# Designing a nanobody against a bacterial DUF7718 protein

The binder covers a surface of a bacterial DUF7718 domain-containing protein where a helix lies beside several strands and their connecting loops. Hydrophobic side chains line this patch, with charged and polar ones around it.

Target sequence: MKRKHRARKHFKGNLPLEKPPLKENLHIQKGNIPLNTARSDRISFSVLRNERNNIREIENISYEIYVGDNWEWVVRYDDHSGRGFLHRHYRISLNDKSEVESSAGIRRYKSKDHELTWVCNDIKRNYLIFRAKFLKNSKLDLY

Starting nanobody (VHH): QVQLQESGGGLVQPGGSLRLSCAASGTDFFLAALGWYRQAPGKERELVASIGLLDYKKYAESVEGRFTISRDNVKNTLYLQMNSLKPEDTAMYYCRDFDTESWGQGTQVTVSS

Residues are numbered sequentially along each chain, without an antibody numbering scheme. All structures and changes in binding here come from computation, and none is confirmed by measurement.

At the start, the binder's CDR1 loop faces the helix: D28 forms a salt bridge with target K124, F30 rests against I43, C120 and K124, and L31 meets T117 and C120. In CDR2, L53 touches target D113 and L116 and makes a backbone hydrogen bond to R49. L54 lies against target F45, V47 and L116, with a backbone hydrogen bond to Q29, while Y56 reaches R49 and N53.

Each design makes replacements in the binder and is compared with the template, the best design so far.

## Where the loops meet the helix and strands

Q: What does L53->F do in CDR2?

A: It is expected to hurt. Leucine fits against target D113 and L116, but phenylalanine yields no reliable model of the complex. The rigid ring may be too bulky there, though no new contacts are available to test that idea.

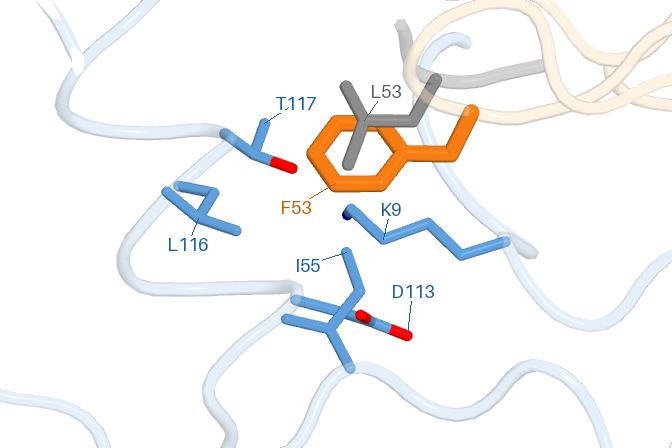
L53->F near target D113, L116 and T117, with the old side chain gray, the new one orange and target residues blue. Only one of the repeated predictions is pictured each time, with dashes for its possible hydrogen bonds; the discussion ignores those that don't recur across predictions.

Q: How does the aromatic set F30->W/L53->Y/L54->W fare?

A: It is a much poorer predicted binder. All three original residues pack against the target, and with larger rings in their places the binder has no dependable placement. Crowding is plausible, but no single replacement can be blamed.

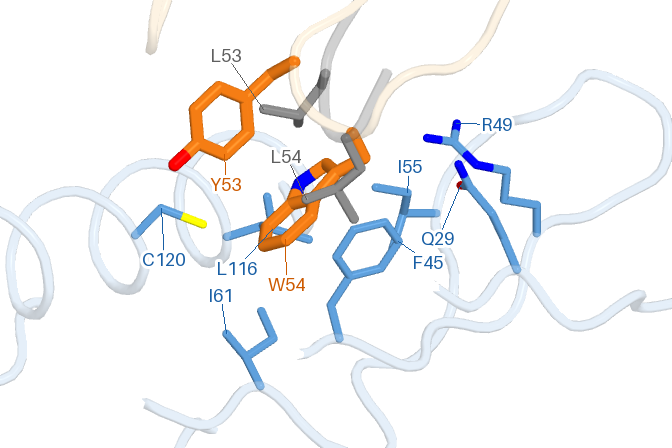
L54->W and L53->Y laid onto the template's pose, near target F45, R49 and L116.

Q: What about D28->S/L31->F/L53->M?

A: The calculation strongly disfavors it. Serine removes the charge that pairs with target K124, while the other replacements reshape two leucines lying against the helix. The resulting pose is too uncertain to separate their effects.

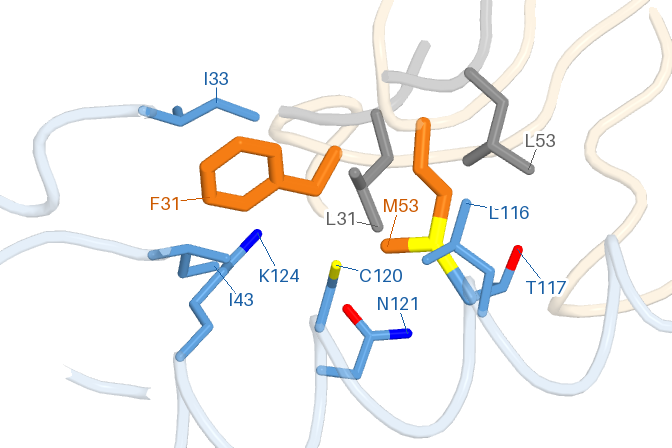
L53->M and L31->F near target L116, T117 and C120.

Q: What happens with F30->Y alone in CDR1?

A: It is predicted to be highly damaging. Phenylalanine sits against target I43, C120 and K124, and adding just a hydroxyl leaves the complex without a trustworthy pose. This largely nonpolar site may offer the hydroxyl neither room nor a partner.

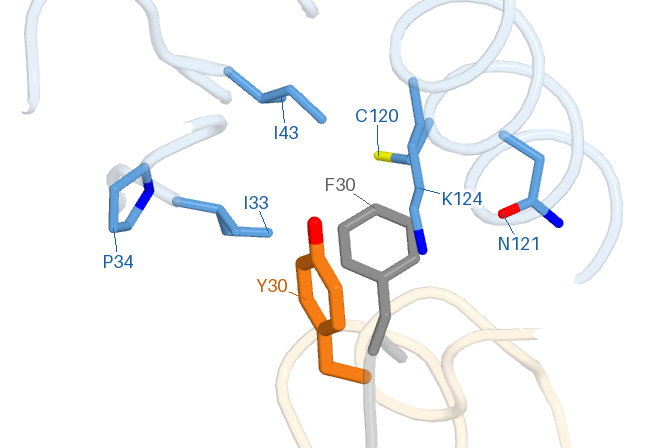
F30->Y near target I43, C120 and K124.

Q: And L53->Y alone?

A: This is expected to hurt badly. Leucine's fit against target D113 and L116 gives way to an unresolved placement, as with phenylalanine. Together, these designs suggest that the site suits a compact aliphatic side chain better than an aromatic ring.

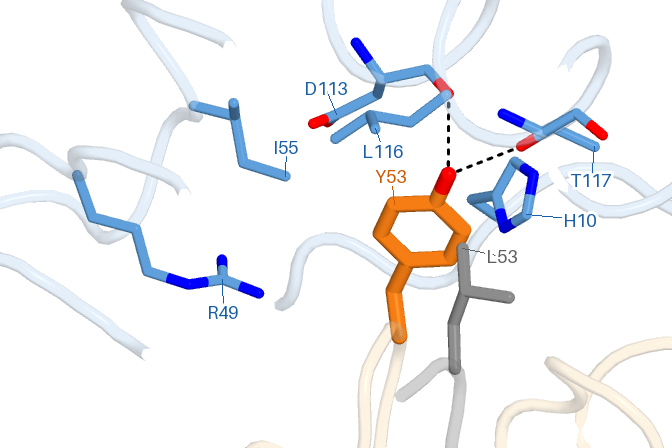
L53->Y near target R49, D113 and L116.

## CDR1 along the helix

Q: What follows from F29->D?

A: The calculation strongly favors it, and it becomes the template. F29 has no consistent contact with the target, whereas D29 packs against N121 and forms a salt bridge with R125. An idle hydrophobic group thus becomes a negative charge beside a positive one.

The pose also shifts. Binder F30 now reaches target I33 and L35, and it both touches and makes a backbone hydrogen bond to N121. L53 now lies against I33 and C120. D28 trades its salt bridge with K124 for a backbone hydrogen bond, and L31 leaves T117 and C120. The predicted gain probably reflects both the charge pair and this reseating.

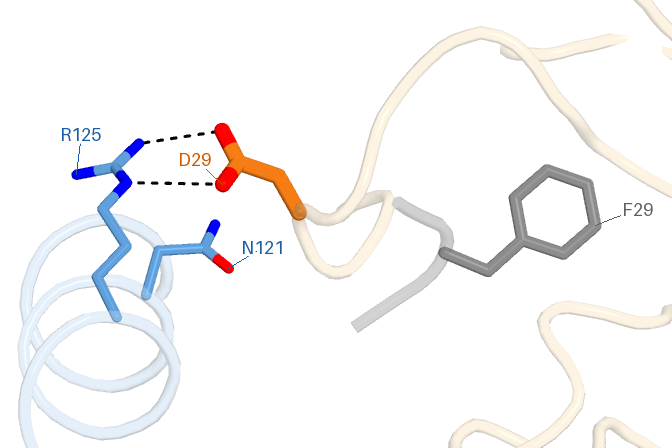
F29->D beside target N121 and R125, with the old binder laid onto the new pose.

## CDR2 and its neighbors across the strands

Q: What is the effect of Y56->F?

A: It is predicted to be tolerated, with no clear gain, so the template stays. Removing the hydroxyl costs the hydrogen bond to target N53, but the ring still rests on that residue. The bond appears to contribute little.

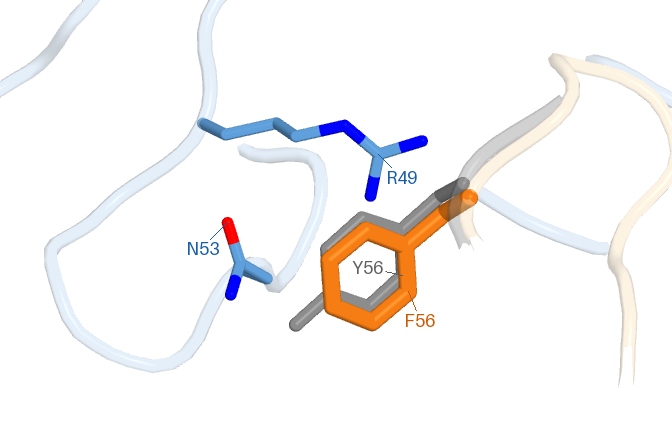
Y56->F near target R49 and N53.

Q: How does L54->T compare?

A: The calculation rates it about level, and the template is unchanged. Threonine keeps the backbone bond to target Q29 and the packing against F45 and L116. It loses V47 but gains a hydrogen bond to R49, which may offset the smaller hydrophobic surface.

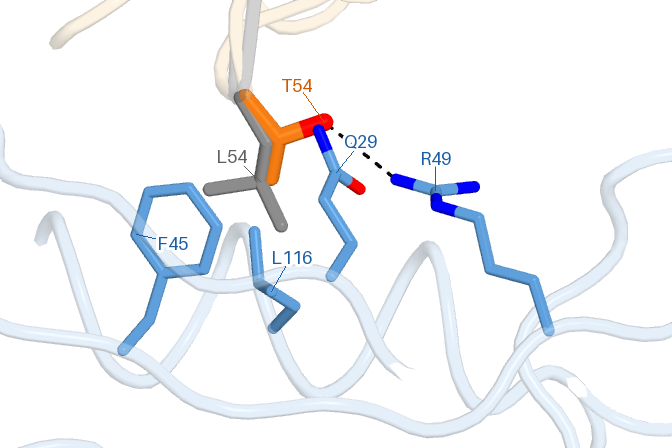
L54->T near target Q29, F45, R49 and L116, with the old binder laid onto the new pose.

Q: What comes of D28->V/L53->V/L54->N?

A: This combination is predicted to be very damaging. It shortens the side chain lying on target I33 and C120, puts a polar amide by F45, V47 and L116, and removes a CDR1 charge. Lost hydrophobic packing could be responsible, but no reliable pose emerges to show it.

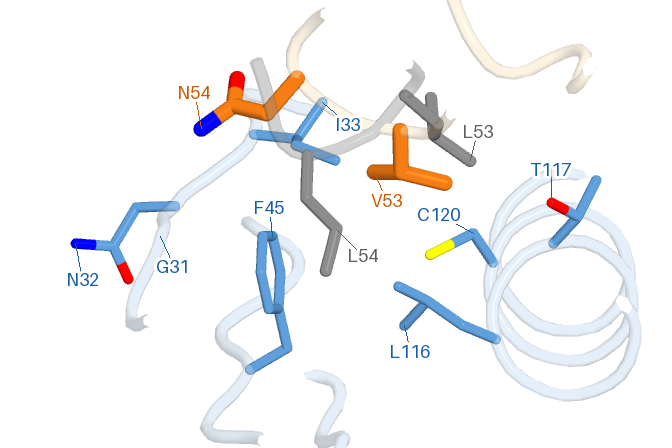
L54->N and L53->V near target I33, F45, L116 and C120.

## The hydrophobic patch between helix and strands

Q: Where does D28->F/F30->Y/L53->D lead?

A: It gives a far poorer predicted binder. The template has nonpolar residues at 30 and 53, both against target I33 and C120. This design brings a hydroxyl and a charge there, adds a ring at 28, and cannot be placed with confidence. F30->Y is disfavored alone in the starting design, but its share here is unknown.

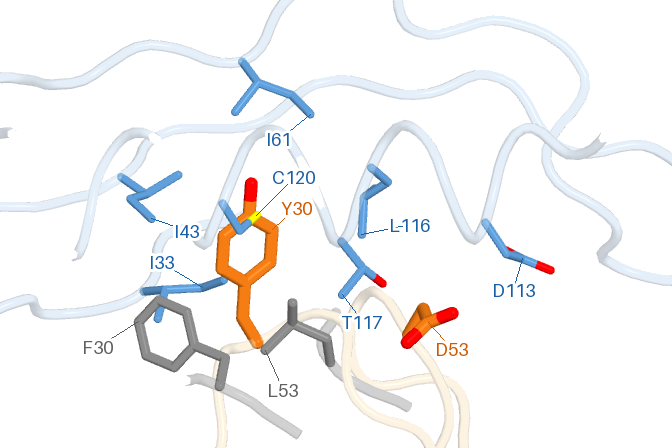
F30->Y and L53->D laid onto the template's pose, near target I33, I43 and C120.

Q: What does F30->I/L54->V/Y56->F do?

A: It is expected to hurt greatly. I30 keeps the backbone bond to target N121 and touches K124, but no longer packs on I33, L35, I43, C120 or N121. V54 loses V47 while adding packing on Q29, F56 loses the hydrogen bond to N53, and L53 gains T117. The lost packing at 30 is the likeliest cause, although this design does not isolate it.

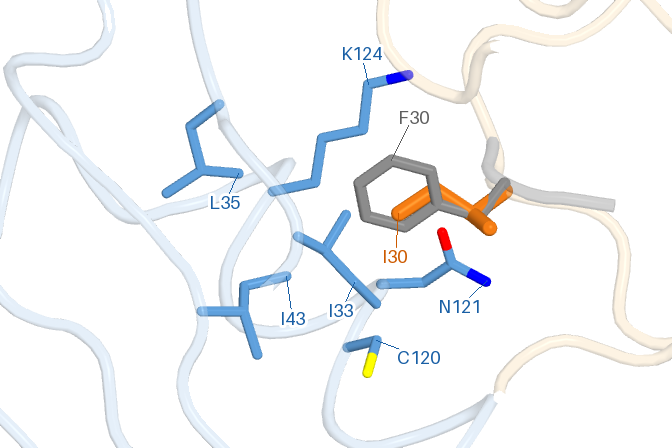
F30->I near target I33, L35, I43 and C120.

Q: How about D29->S/L54->S/Y56->F?

A: The calculation disfavors it. S29 only grazes target N121 and K124, and the salt bridge to R125 is gone. S54 exchanges V47 for a hydrogen bond to R49, much as threonine does. The pose shifts, with F56 resting on R49 and N53 and L53 reaching T117. Since similar changes at 54 and 56 are tolerated singly, the missing salt bridge is the leading suspect.

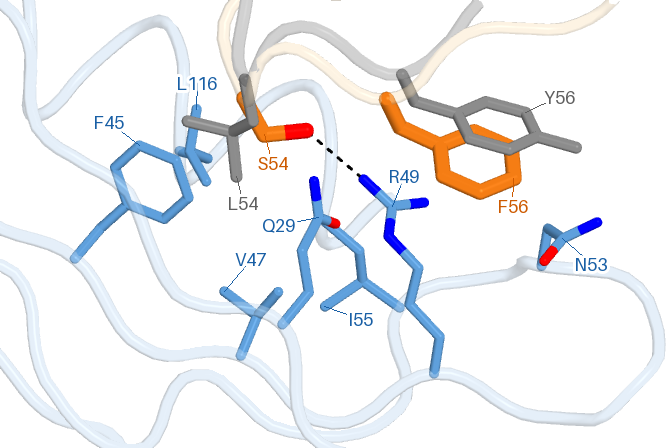
L54->S and Y56->F near target F45, V47, R49 and N53.

Q: What happens with F30->P?

A: A large loss of binding is predicted. Phenylalanine spans the patch from target I33 to K124, and proline gives no credible pose. Proline is much smaller, constrains the loop and lacks a backbone NH, any of which could matter.

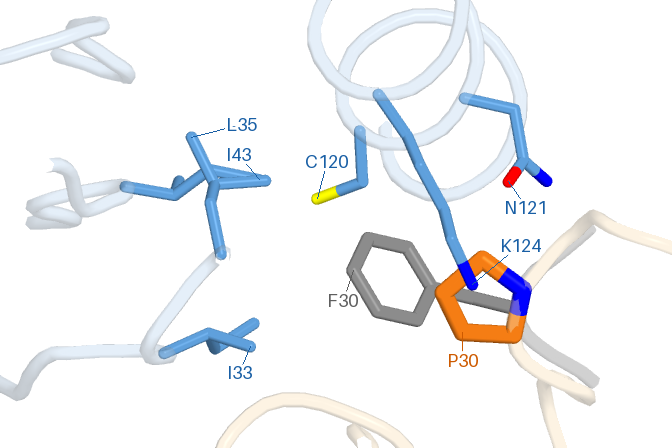
F30->P laid onto the template's pose, near target I33, I43, C120 and N121.

Q: And with F30->V?

A: This too is strongly disfavored by the calculation, and the binder's placement is uncertain. Valine is hydrophobic and has an ordinary backbone, but it is probably too short to reach target I33, L35 and I43. Size and shape seem to matter as well as nonpolar character.

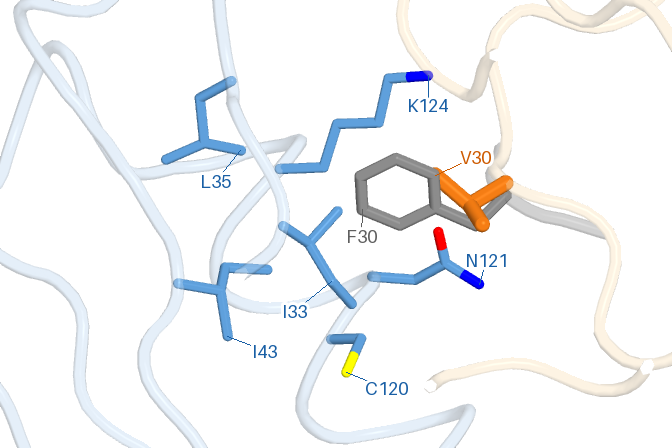
F30->V laid onto the template's pose, near target I33, L35 and I43.

## The edges of the interface

Q: What changes with D28->T?

A: Predicted binding is essentially unchanged, and the template stays. Both residues make a backbone hydrogen bond to target K124. In this pose the contact runs through the main chain, which would explain why the charge is dispensable.

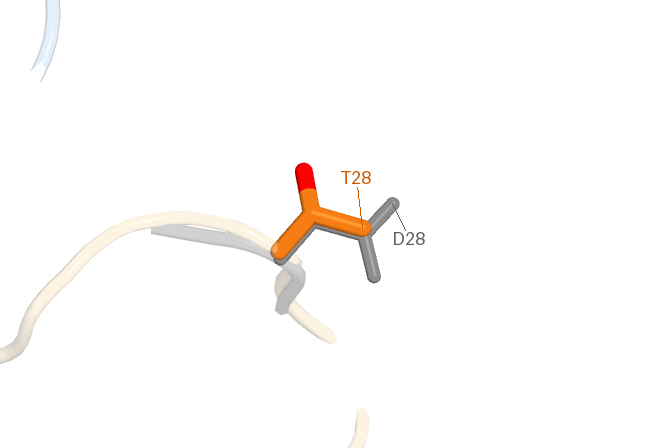
D28->T, with no target residue close enough to be drawn.

Q: How does A32->N/D55->G/Y56->F fare?

A: It is predicted to be advantageous and becomes the template. In CDR1, A32 only packs on target T117, while N32 keeps that contact and hydrogen-bonds to D113 and H114. Position 55 has no lasting target contact before or after. F56 gives up its hydrogen bond to N53 but rests on both N53 and R49. Elsewhere, L53 gains T117, and D99 in CDR3 bonds to H114. The new polar contacts are a plausible source of the gain, but the credit belongs to the combination.

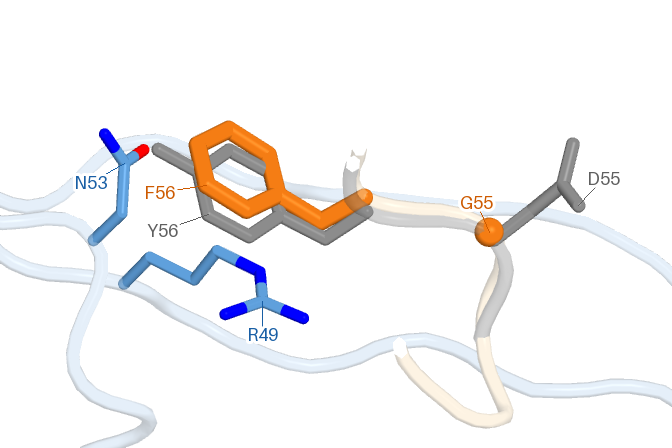
Y56->F and D55->G near target R49 and N53.

## What this target wants from a binder

The best design carries F29->D/A32->N/D55->G/Y56->F. It is a far better predicted binder than the start, and its interface is modelled with moderate confidence.

Its sequence: QVQLQESGGGLVQPGGSLRLSCAASGTDDFLNALGWYRQAPGKERELVASIGLLGFKKYAESVEGRFTISRDNVKNTLYLQMNSLKPEDTAMYYCRDFDTESWGQGTQVTVSS

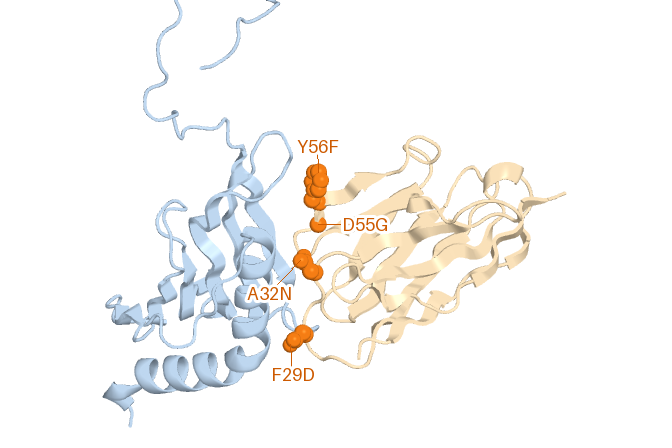
The whole complex, with the target pale blue, the binder pale orange and side chains that differ from the start as orange spheres.

The predictions favor a hydrophobic center flanked by matched polar groups. Binder F30 covers target I33, L35, I43 and C120, with L53 beside it on I33, T117 and C120. L54 covers F45, V47 and L116, although threonine is tolerated there.

Along the helix, they favor aspartate at binder position 29, opposite target R125. Asparagine at 32, facing D113 and H114, is supported only as part of a combination. Position 28 accepts aspartate or threonine, and position 56 accepts tyrosine or phenylalanine.

They argue against shrinking F30 or adding a hydroxyl to it, against aromatic rings at 53 (tested only before the pose shifts), and, less directly, against giving up the charge at 29.